Q: Which residue stands out at the site on this target, a DUF2524 family protein from Bacillus timonensis?

A: A phenylalanine in a loop, on an otherwise helical surface. Every structure and outcome here is computed, and none is measured in an assay.

Q: Here are the sequences, with residues numbered sequentially along each chain rather than by an antibody scheme.

Target: MDKDPQLKEFLEQQIQWCKSQDHILEEIDIKLYEMKRIAEYALEHEFNSEKAKKLNGQLNELINEVHCLEKQLRTIVH

Starting nanobody: QVQLQESGGGLVQAGGSLRLSCAASGTISGMNFPGWYRQAPGKEREFVAAIISRDDTLYADSVKGRFTISRDNAKNTVYLQMNSLKPEDTAVYYCAVLQINMQQGRITLYWGQGTQVTVSS

The predicted pose of the binder on its target:
């Protein structure tokens, strides 16, 4: 069987797919790290204070962003 | 629902050691941040130690170098090793877990019921 340009093109597409997946995973890691920082603050201070309400809102927003990024990861062909 | 049960408290002489345990039961999903707090008579509850990640732990300044927090994930148990105990360490010690549930978008703080530590002179 001849090796032809279609094999090279396929492998290049797989490399680009891997790069795209890595970028999404890196963005998820950044958001998980920010959640950890918020948790650190909440652990050292009262979580139920009025200030904690704003921290709770930031955590939920980050969670929603992670869910959105996870959907991008899953919509790529199996 | 998470339930936390502390054990290992008691009476010890100054300079002695105790090891507290906190057993968790129930399903704990998502990100979990276990920690220890304490409350001495007439004082507000204060932070003692917490685990943020495998390589990242937090300690109150008053216990650094004397207390070590650790955990055994297989047993769902968190430990507080308390060395070089002082009368000022006398308090009720509480286990807590801050949970971020990634599927439900909920943040929950669970508390244990406390265990008494008394350090005599």
């Amino acid at each position: 069987m001849d090796k032809d340009p279609q094999l090279k093109e396929f492998l290049e597409q797989q490399i680009q797919w891997c790069k795209s997946q890595d970028h999404i995973l890196e963005e998820i890691d950044i958001k998980l790290y920010e959640m950890k920082r918020i948790a650190e603050y909440a652990l050292e201070h009262e979580f139920n204070s009025e200030k904690a309400k704003k921290l709770n809102g930031q955590l939920n927003e980050l969670i929603n962003e992670v869910h959105c990024l996870e959907k991008q990861l899953r919509t790529i062909v199996h | 629902q998470v339930q936390l049960q502390e054990s290992g408290g008691g009476l010890v002489q100054a300079g002695g050691s105790l090891r507290l345990s906190c057993a968790a039961s129930g399903t704990i999903s998502g990100m979990n941040f276990p920690g220890w707090y304490r409350q001495a008579p007439g004082k507000e509850r204060e932070f003692v130690a917490a685990i943020i990640s495998r390589d990242d732990t937090l300690y109150a300044d008053s216990v650094k170098g004397r207390f070590t927090i650790s955990r055994d994930n297989a047993k769902n148990t968190v430990y507080l090793q308390m060395n070089s105990l002082k009368p000022e360490d006398t308090a009720v010690y509480y286990c807590a877990v801050l949970q971020i549930n990634m599927q439900q978008g909920r943040i929950t703080l669970y508390w244990g019921q406390g265990t008494q530590v008394t350090v005599s002179s």

How do they meet?

A: The nanobody's CDR1, CDR2 and framework cover the target helix from Met35 to Glu44, while CDR3 also reaches the target's Leu59, Ile63 and that loop residue, Phe47. Each round mutates the nanobody and is compared with the reference, the best design so far.

Q: What happens with Ile52 to Asp in CDR2, plus Leu98 to Tyr and Ile107 to Phe in CDR3?

A: The modelled interface deteriorates sharply, leaving no reliable pose. Asp52 may be repelled by the target's Glu40, which Ile52 rests against, and the two rings may crowd spaces suited to aliphatic chains.

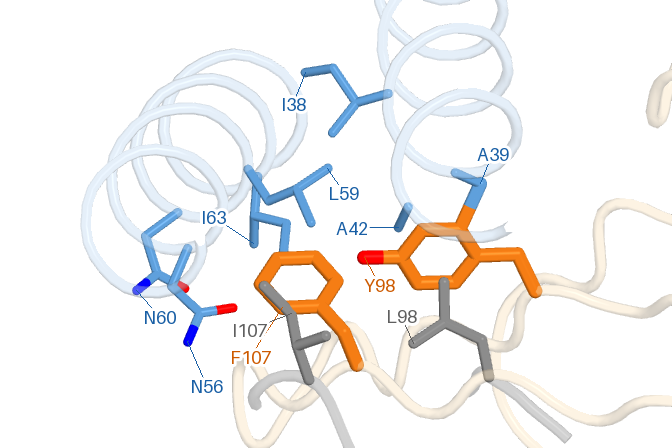
Ile107 to Phe and Leu98 to Tyr near target Ala39, Ala42 and Leu59, with old side chains gray, new ones orange and target residues blue. Throughout, dashed lines are the polar contacts of just the one model drawn; the text counts only contacts that most of the models share.

Q: And Ile52 to Leu, Leu58 to Ile and Gly105 to Glu?

A: The modelled interaction gets much weaker, and its geometry is uncertain. The first two reshape CDR2's contact with target Glu40, while the third brings charge near target Ile63. Their effects cannot be separated.

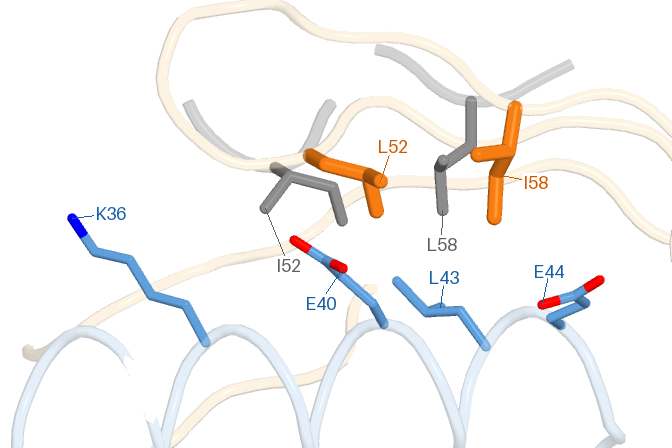
Ile52 to Leu and Leu58 to Ile beside target Lys36, Glu40 and Glu44.

Q: Leu98 to His alone?

A: This is expected to be a far weaker binder, with no dependable pose. Leu98 lies against the target's Ala39, Ala42 and Leu43, a nonpolar patch that probably suits a flat, polar ring poorly.

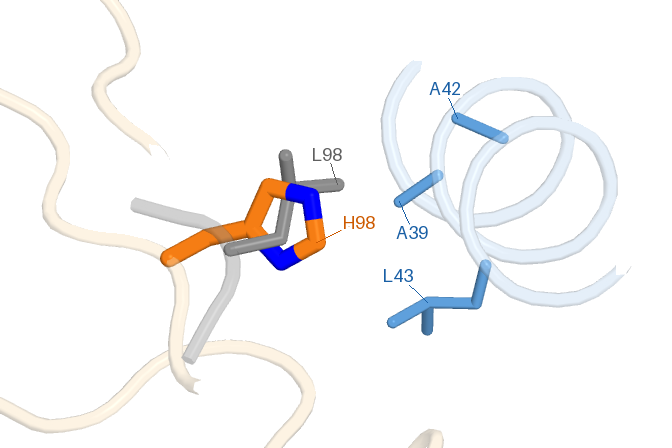
Leu98 to His, overlaid on the earlier pose, with target Ala39, Ala42 and Leu43.

Q: Met31 to Leu in CDR1, with Met102 to Arg and Gln103 to Gly in CDR3?

A: The modelled interface deteriorates badly, and placement becomes uncertain. Both methionines touch target Met35, and Met102 also meets target Ile63, so a charge there may be costly. Gln103 has no consistent contact to lose.

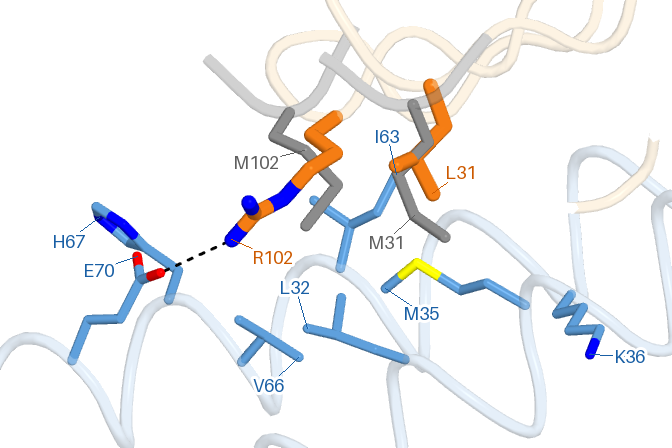
Met102 to Arg and Met31 to Leu near target Met35, Lys36 and Ile63.

Q: What about Leu58 to Phe by itself?

A: The modelled interaction gets weaker, without a trustworthy pose. Leu58 sits against the target's Glu40 and Glu44, where a broader, rigid ring may fit less well.

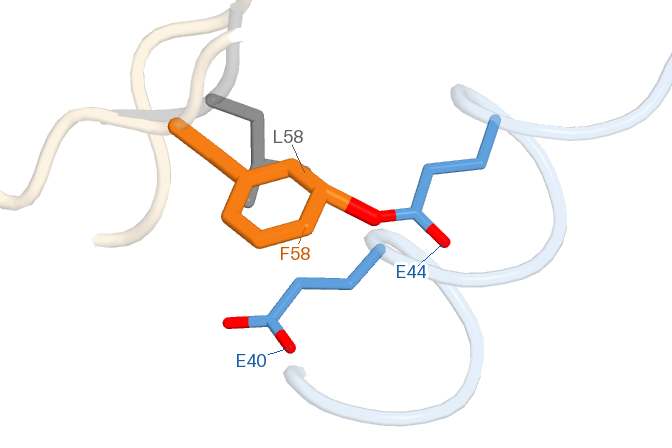
Leu58 to Phe beside target Glu40 and Glu44.

Q: Met31 to Ile, Phe33 to Ala and Ile100 to Leu?

A: A much weaker binder is expected, with no settled pose. Alanine removes the CDR1 ring covering target Lys36, Ala39 and Leu43, a plausible cost, though the other mutations also alter contacts, with target Met35 and Leu59.

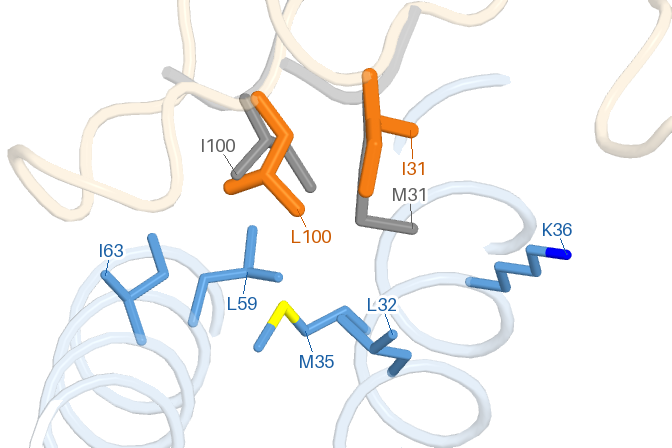
Ile100 to Leu and Met31 to Ile, overlaid on the earlier pose, near target Met35 and Leu59.

Q: Leu109 to Lys, in CDR3?

A: The modelled interface improves, making this the reference. Leu109 only grazes target Phe47, whereas lysine donates a hydrogen bond to the backbone of target Ala42. The nanobody's Asp56 also gains a salt bridge to target Lys36. Both may contribute.

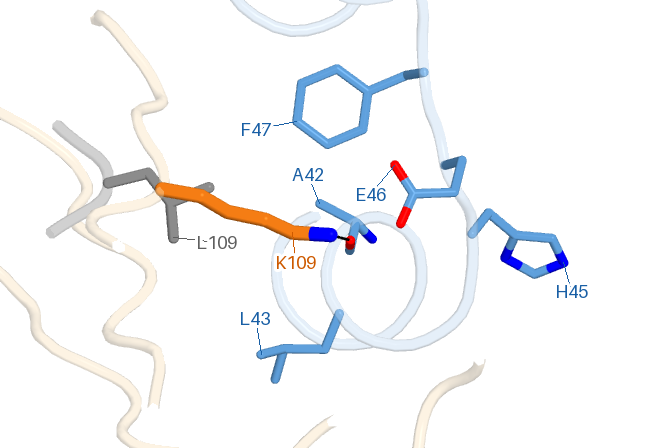
Leu109 to Lys near target Ala42 and Phe47.

Q: Phe33 to Tyr?

A: The modelled interaction gets weaker. Either ring rests on target Ala39 and Leu43, so the contacts do not explain the loss.

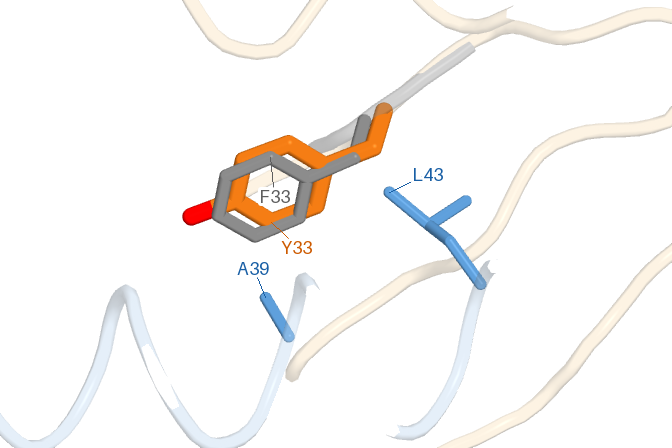
Phe33 to Tyr against target Ala39 and Leu43.

Q: Phe33 to Tyr together with Ile100 to Met, Ile107 to Val and Lys109 to Glu?

A: The modelled interface deteriorates greatly, and no clear pose emerges. Glutamate cannot donate lysine's hydrogen bond to target Ala42, and valine shortens a chain touching target Phe47 and Leu59. Either could matter.

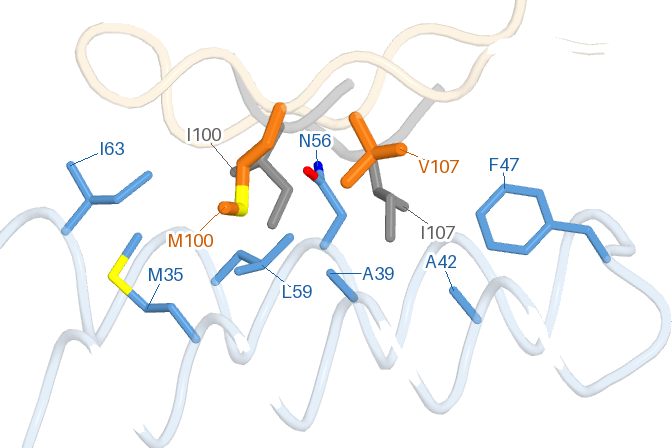
Ile107 to Val and Ile100 to Met near target Met35, Phe47 and Leu59.

Q: Ile100 to Met, Met102 to Leu and Arg106 to Ile, all in CDR3?

A: This is expected to be a stronger binder and becomes the reference. Ile100 touches only target Leu59, while the longer, flexible methionine adds Met35, Ile38 and Ala39. Leu102 keeps target Ile63 but gives up Met35 and a backbone hydrogen bond to His67. Ile106 stays peripheral, and Ile107 gains target Leu55. Broader nonpolar contact may explain the gain, though no mutation is isolated.

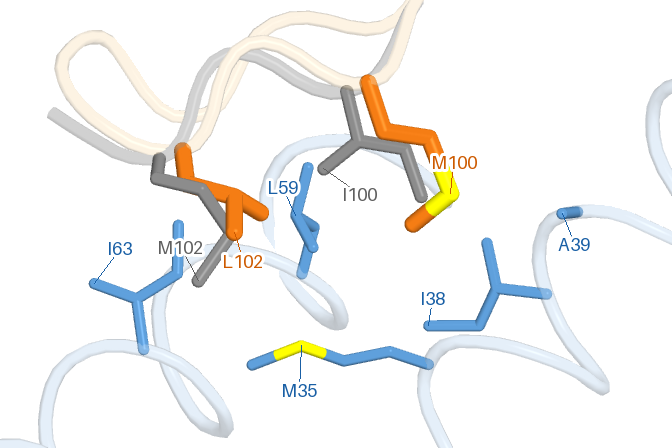
Ile100 to Met and Met102 to Leu with target Met35, Ile38, Ala39, Leu59 and Ile63.

Q: Phe33 to Tyr, Ile52 to Leu and Gly105 to Ala?

A: The modelled interaction is essentially unchanged, so the reference stays. Tyr33 keeps the ring's contacts, Leu52 trades target Lys36 for Leu43, and Ala105 leans on target Asn60 in place of glycine's backbone hydrogen bond. Framework Arg45 gains a salt bridge to target Glu46. Gains and losses may cancel.

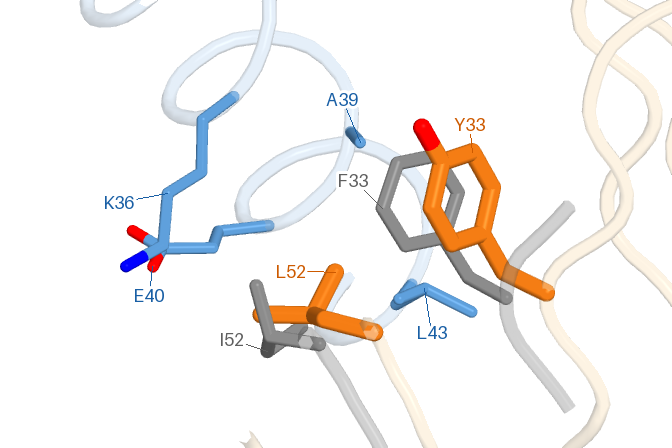
Ile52 to Leu and Phe33 to Tyr near target Lys36, Glu40 and Leu43.

Q: Asp56 to Glu, in CDR2?

A: The modelled interface holds about level, and the reference stands. Both acids pair with target Lys36 and sit near the like charge of target Glu40, so extra length seems to offer little.

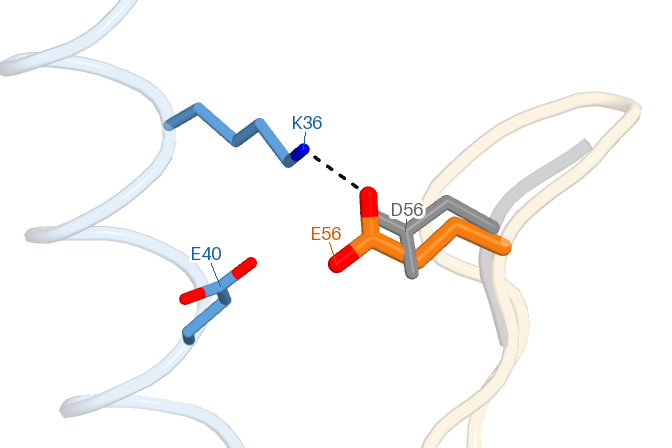
Asp56 to Glu near target Lys36 and Glu40.

Q: Phe33 to Tyr, Gln104 to Thr, Gly105 to Ala and Lys109 to Met?

A: The modelled interaction gets stronger, and all four carry forward in the new reference. Ala105 exchanges glycine's hydrogen bond for contact with target Leu59 and Asn60. Met109 gives up the bond to target Ala42 and settles against target Phe47, which Ile107 now touches too. Tyr33 keeps the same partners, and Thr104 loses a faint contact with target Asn60. Added nonpolar packing may outweigh the lost bonds, but credit belongs to the set.

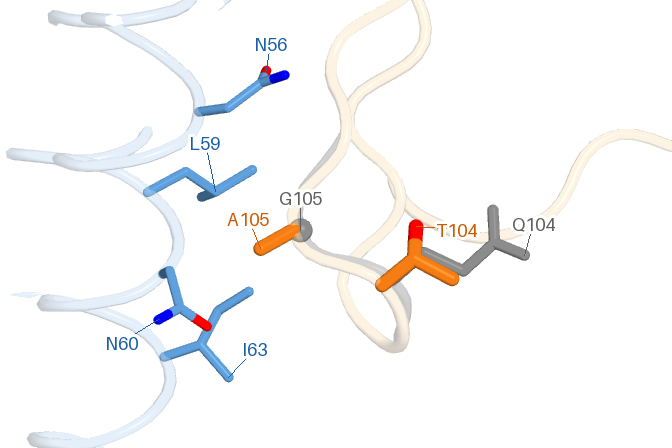
Gly105 to Ala and Gln104 to Thr near target Leu59 and Asn60.

Q: Tyr33 to Met, Ile52 to Gly, Leu58 to Tyr and Leu98 to Gln?

A: A far weaker binder is expected, with its position unresolved. Glycine removes the side chain covering target Lys36 and Glu40, and glutamine brings polarity to target Ala39, Ala42 and Leu43. Either may hurt, as may another ring at nanobody position 58.

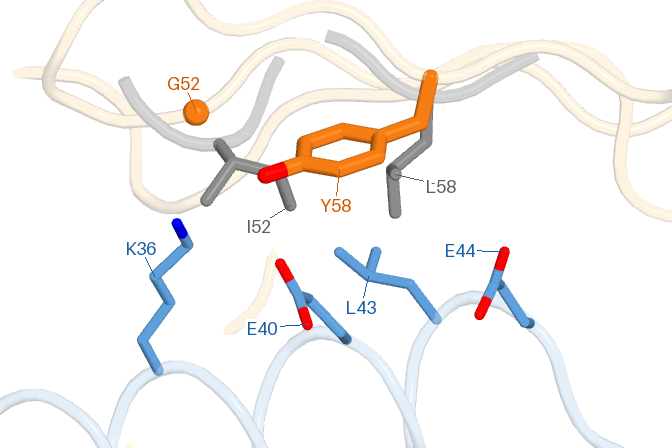
Leu58 to Tyr and Ile52 to Gly, overlaid on the earlier pose, near target Lys36, Glu40 and Glu44.

Q: Tyr33 to Arg, Ile52 to Val and Leu98 to Phe?

A: The modelled interface deteriorates steeply, without a credible pose. Tyr33 and Leu98 share target Ala39 and Leu43, so this patch is probably disturbed by both charge and bulk, while valine shortens the chain facing target Glu40.

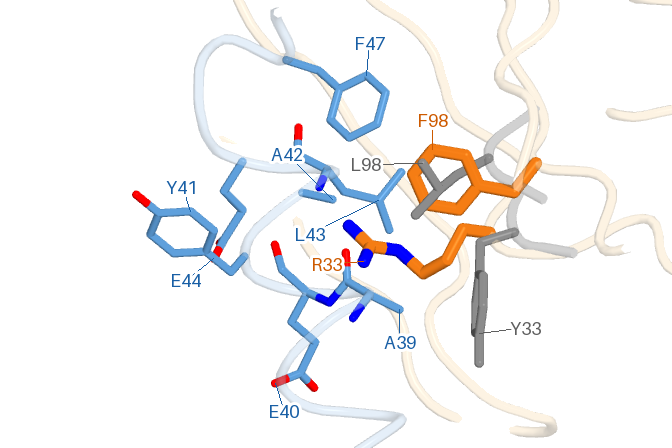
Leu98 to Phe and Tyr33 to Arg, overlaid on the earlier pose, near target Ala39 and Leu43.

Q: Leu58 to Phe, Leu98 to Met, Ile107 to Val and Met109 to Leu?

A: The modelled interaction gets far weaker, and the pose is doubtful. Phe58 is already unfavorable alone, and the others reshape contacts with target Leu43 and Phe47. All are nonpolar, suggesting that shape matters too.

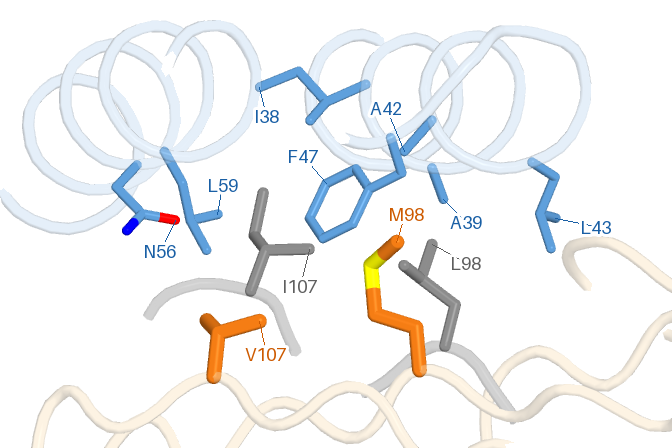
Ile107 to Val and Leu98 to Met, overlaid on the earlier pose, near target Leu43, Phe47 and Leu59.

Q: Asp56 to Pro, Ala105 to Trp, Ile106 to Tyr and Thr108 to Ala?

A: This is expected to be a much weaker binder, with no firm placement. Proline cannot form the salt bridge to target Lys36, and tryptophan may overfill alanine's space by target Leu59 and Asn60. The other two positions make only glancing contacts.

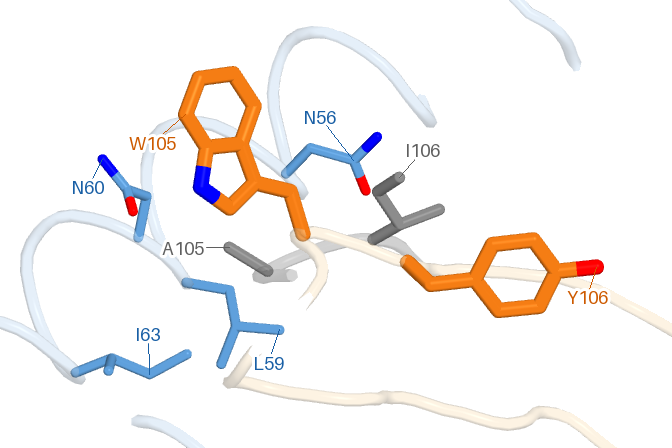
Ala105 to Trp and Ile106 to Tyr, overlaid on the earlier pose, near target Asn56, Leu59 and Asn60.

Q: Arg54 to Pro, Met100 to Ile and Leu102 to Arg?

A: The modelled interface deteriorates severely, leaving the pose uncertain. Isoleucine probably loses methionine's reach to target Met35 and Ala39, and arginine puts charge by target Ile63. Arg54 has no stable contact, though proline could distort CDR2.

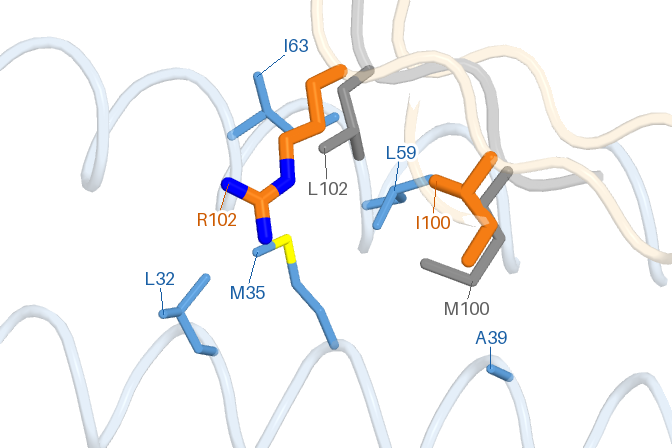
Met100 to Ile and Leu102 to Arg near target Met35, Leu59 and Ile63.

Q: Which design is best overall?

A: The reference from round 13, carrying Tyr33, Met100, Leu102, Thr104, Ala105, Ile106 and Met109. It is expected to be a far stronger binder than the start, with moderate confidence in its modelled interface.

Final nanobody: QVQLQESGGGLVQAGGSLRLSCAASGTISGMNYPGWYRQAPGKEREFVAAIISRDDTLYADSVKGRFTISRDNAKNTVYLQMNSLKPEDTAVYYCAVLQMNLQTAIITMYWGQGTQVTVSS

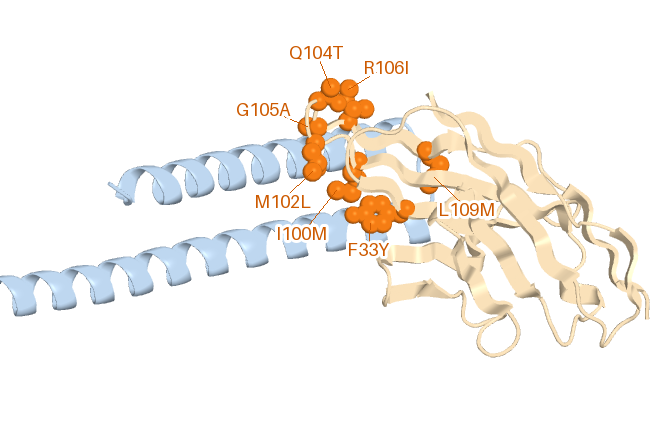
The final complex, with the target pale blue, the nanobody pale orange and side chains that differ from the start as orange spheres.

Q: What does this target want from a binder?

A: The predictions favor closely fitted nonpolar side chains. Around target Ala39 and Leu43, that means Leu98 and an aromatic ring at nanobody position 33, though tyrosine alone does worse than phenylalanine. The nanobody's framework Tyr37, Phe47 and Ala50 also meet target Leu43. In CDR2, the predictions favor aliphatic residues at 52 and 58 over target Glu40, and either acid at 56 for target Lys36.

In CDR3, the favored combination has flexible Met100 spanning target Met35 to Leu59, Leu102 on target Ile63, small Ala105 by target Asn60, and Ile107 and Met109 on target Phe47. Lys109 offers a polar alternative through the target's backbone.

The clearest things to avoid are His98 and Phe58, each unfavorable alone. Every other replacement of Leu98, along with Arg102, Val107 and the loss of the ring at 33, appears only in much poorer combinations, so the predictions count against them less directly.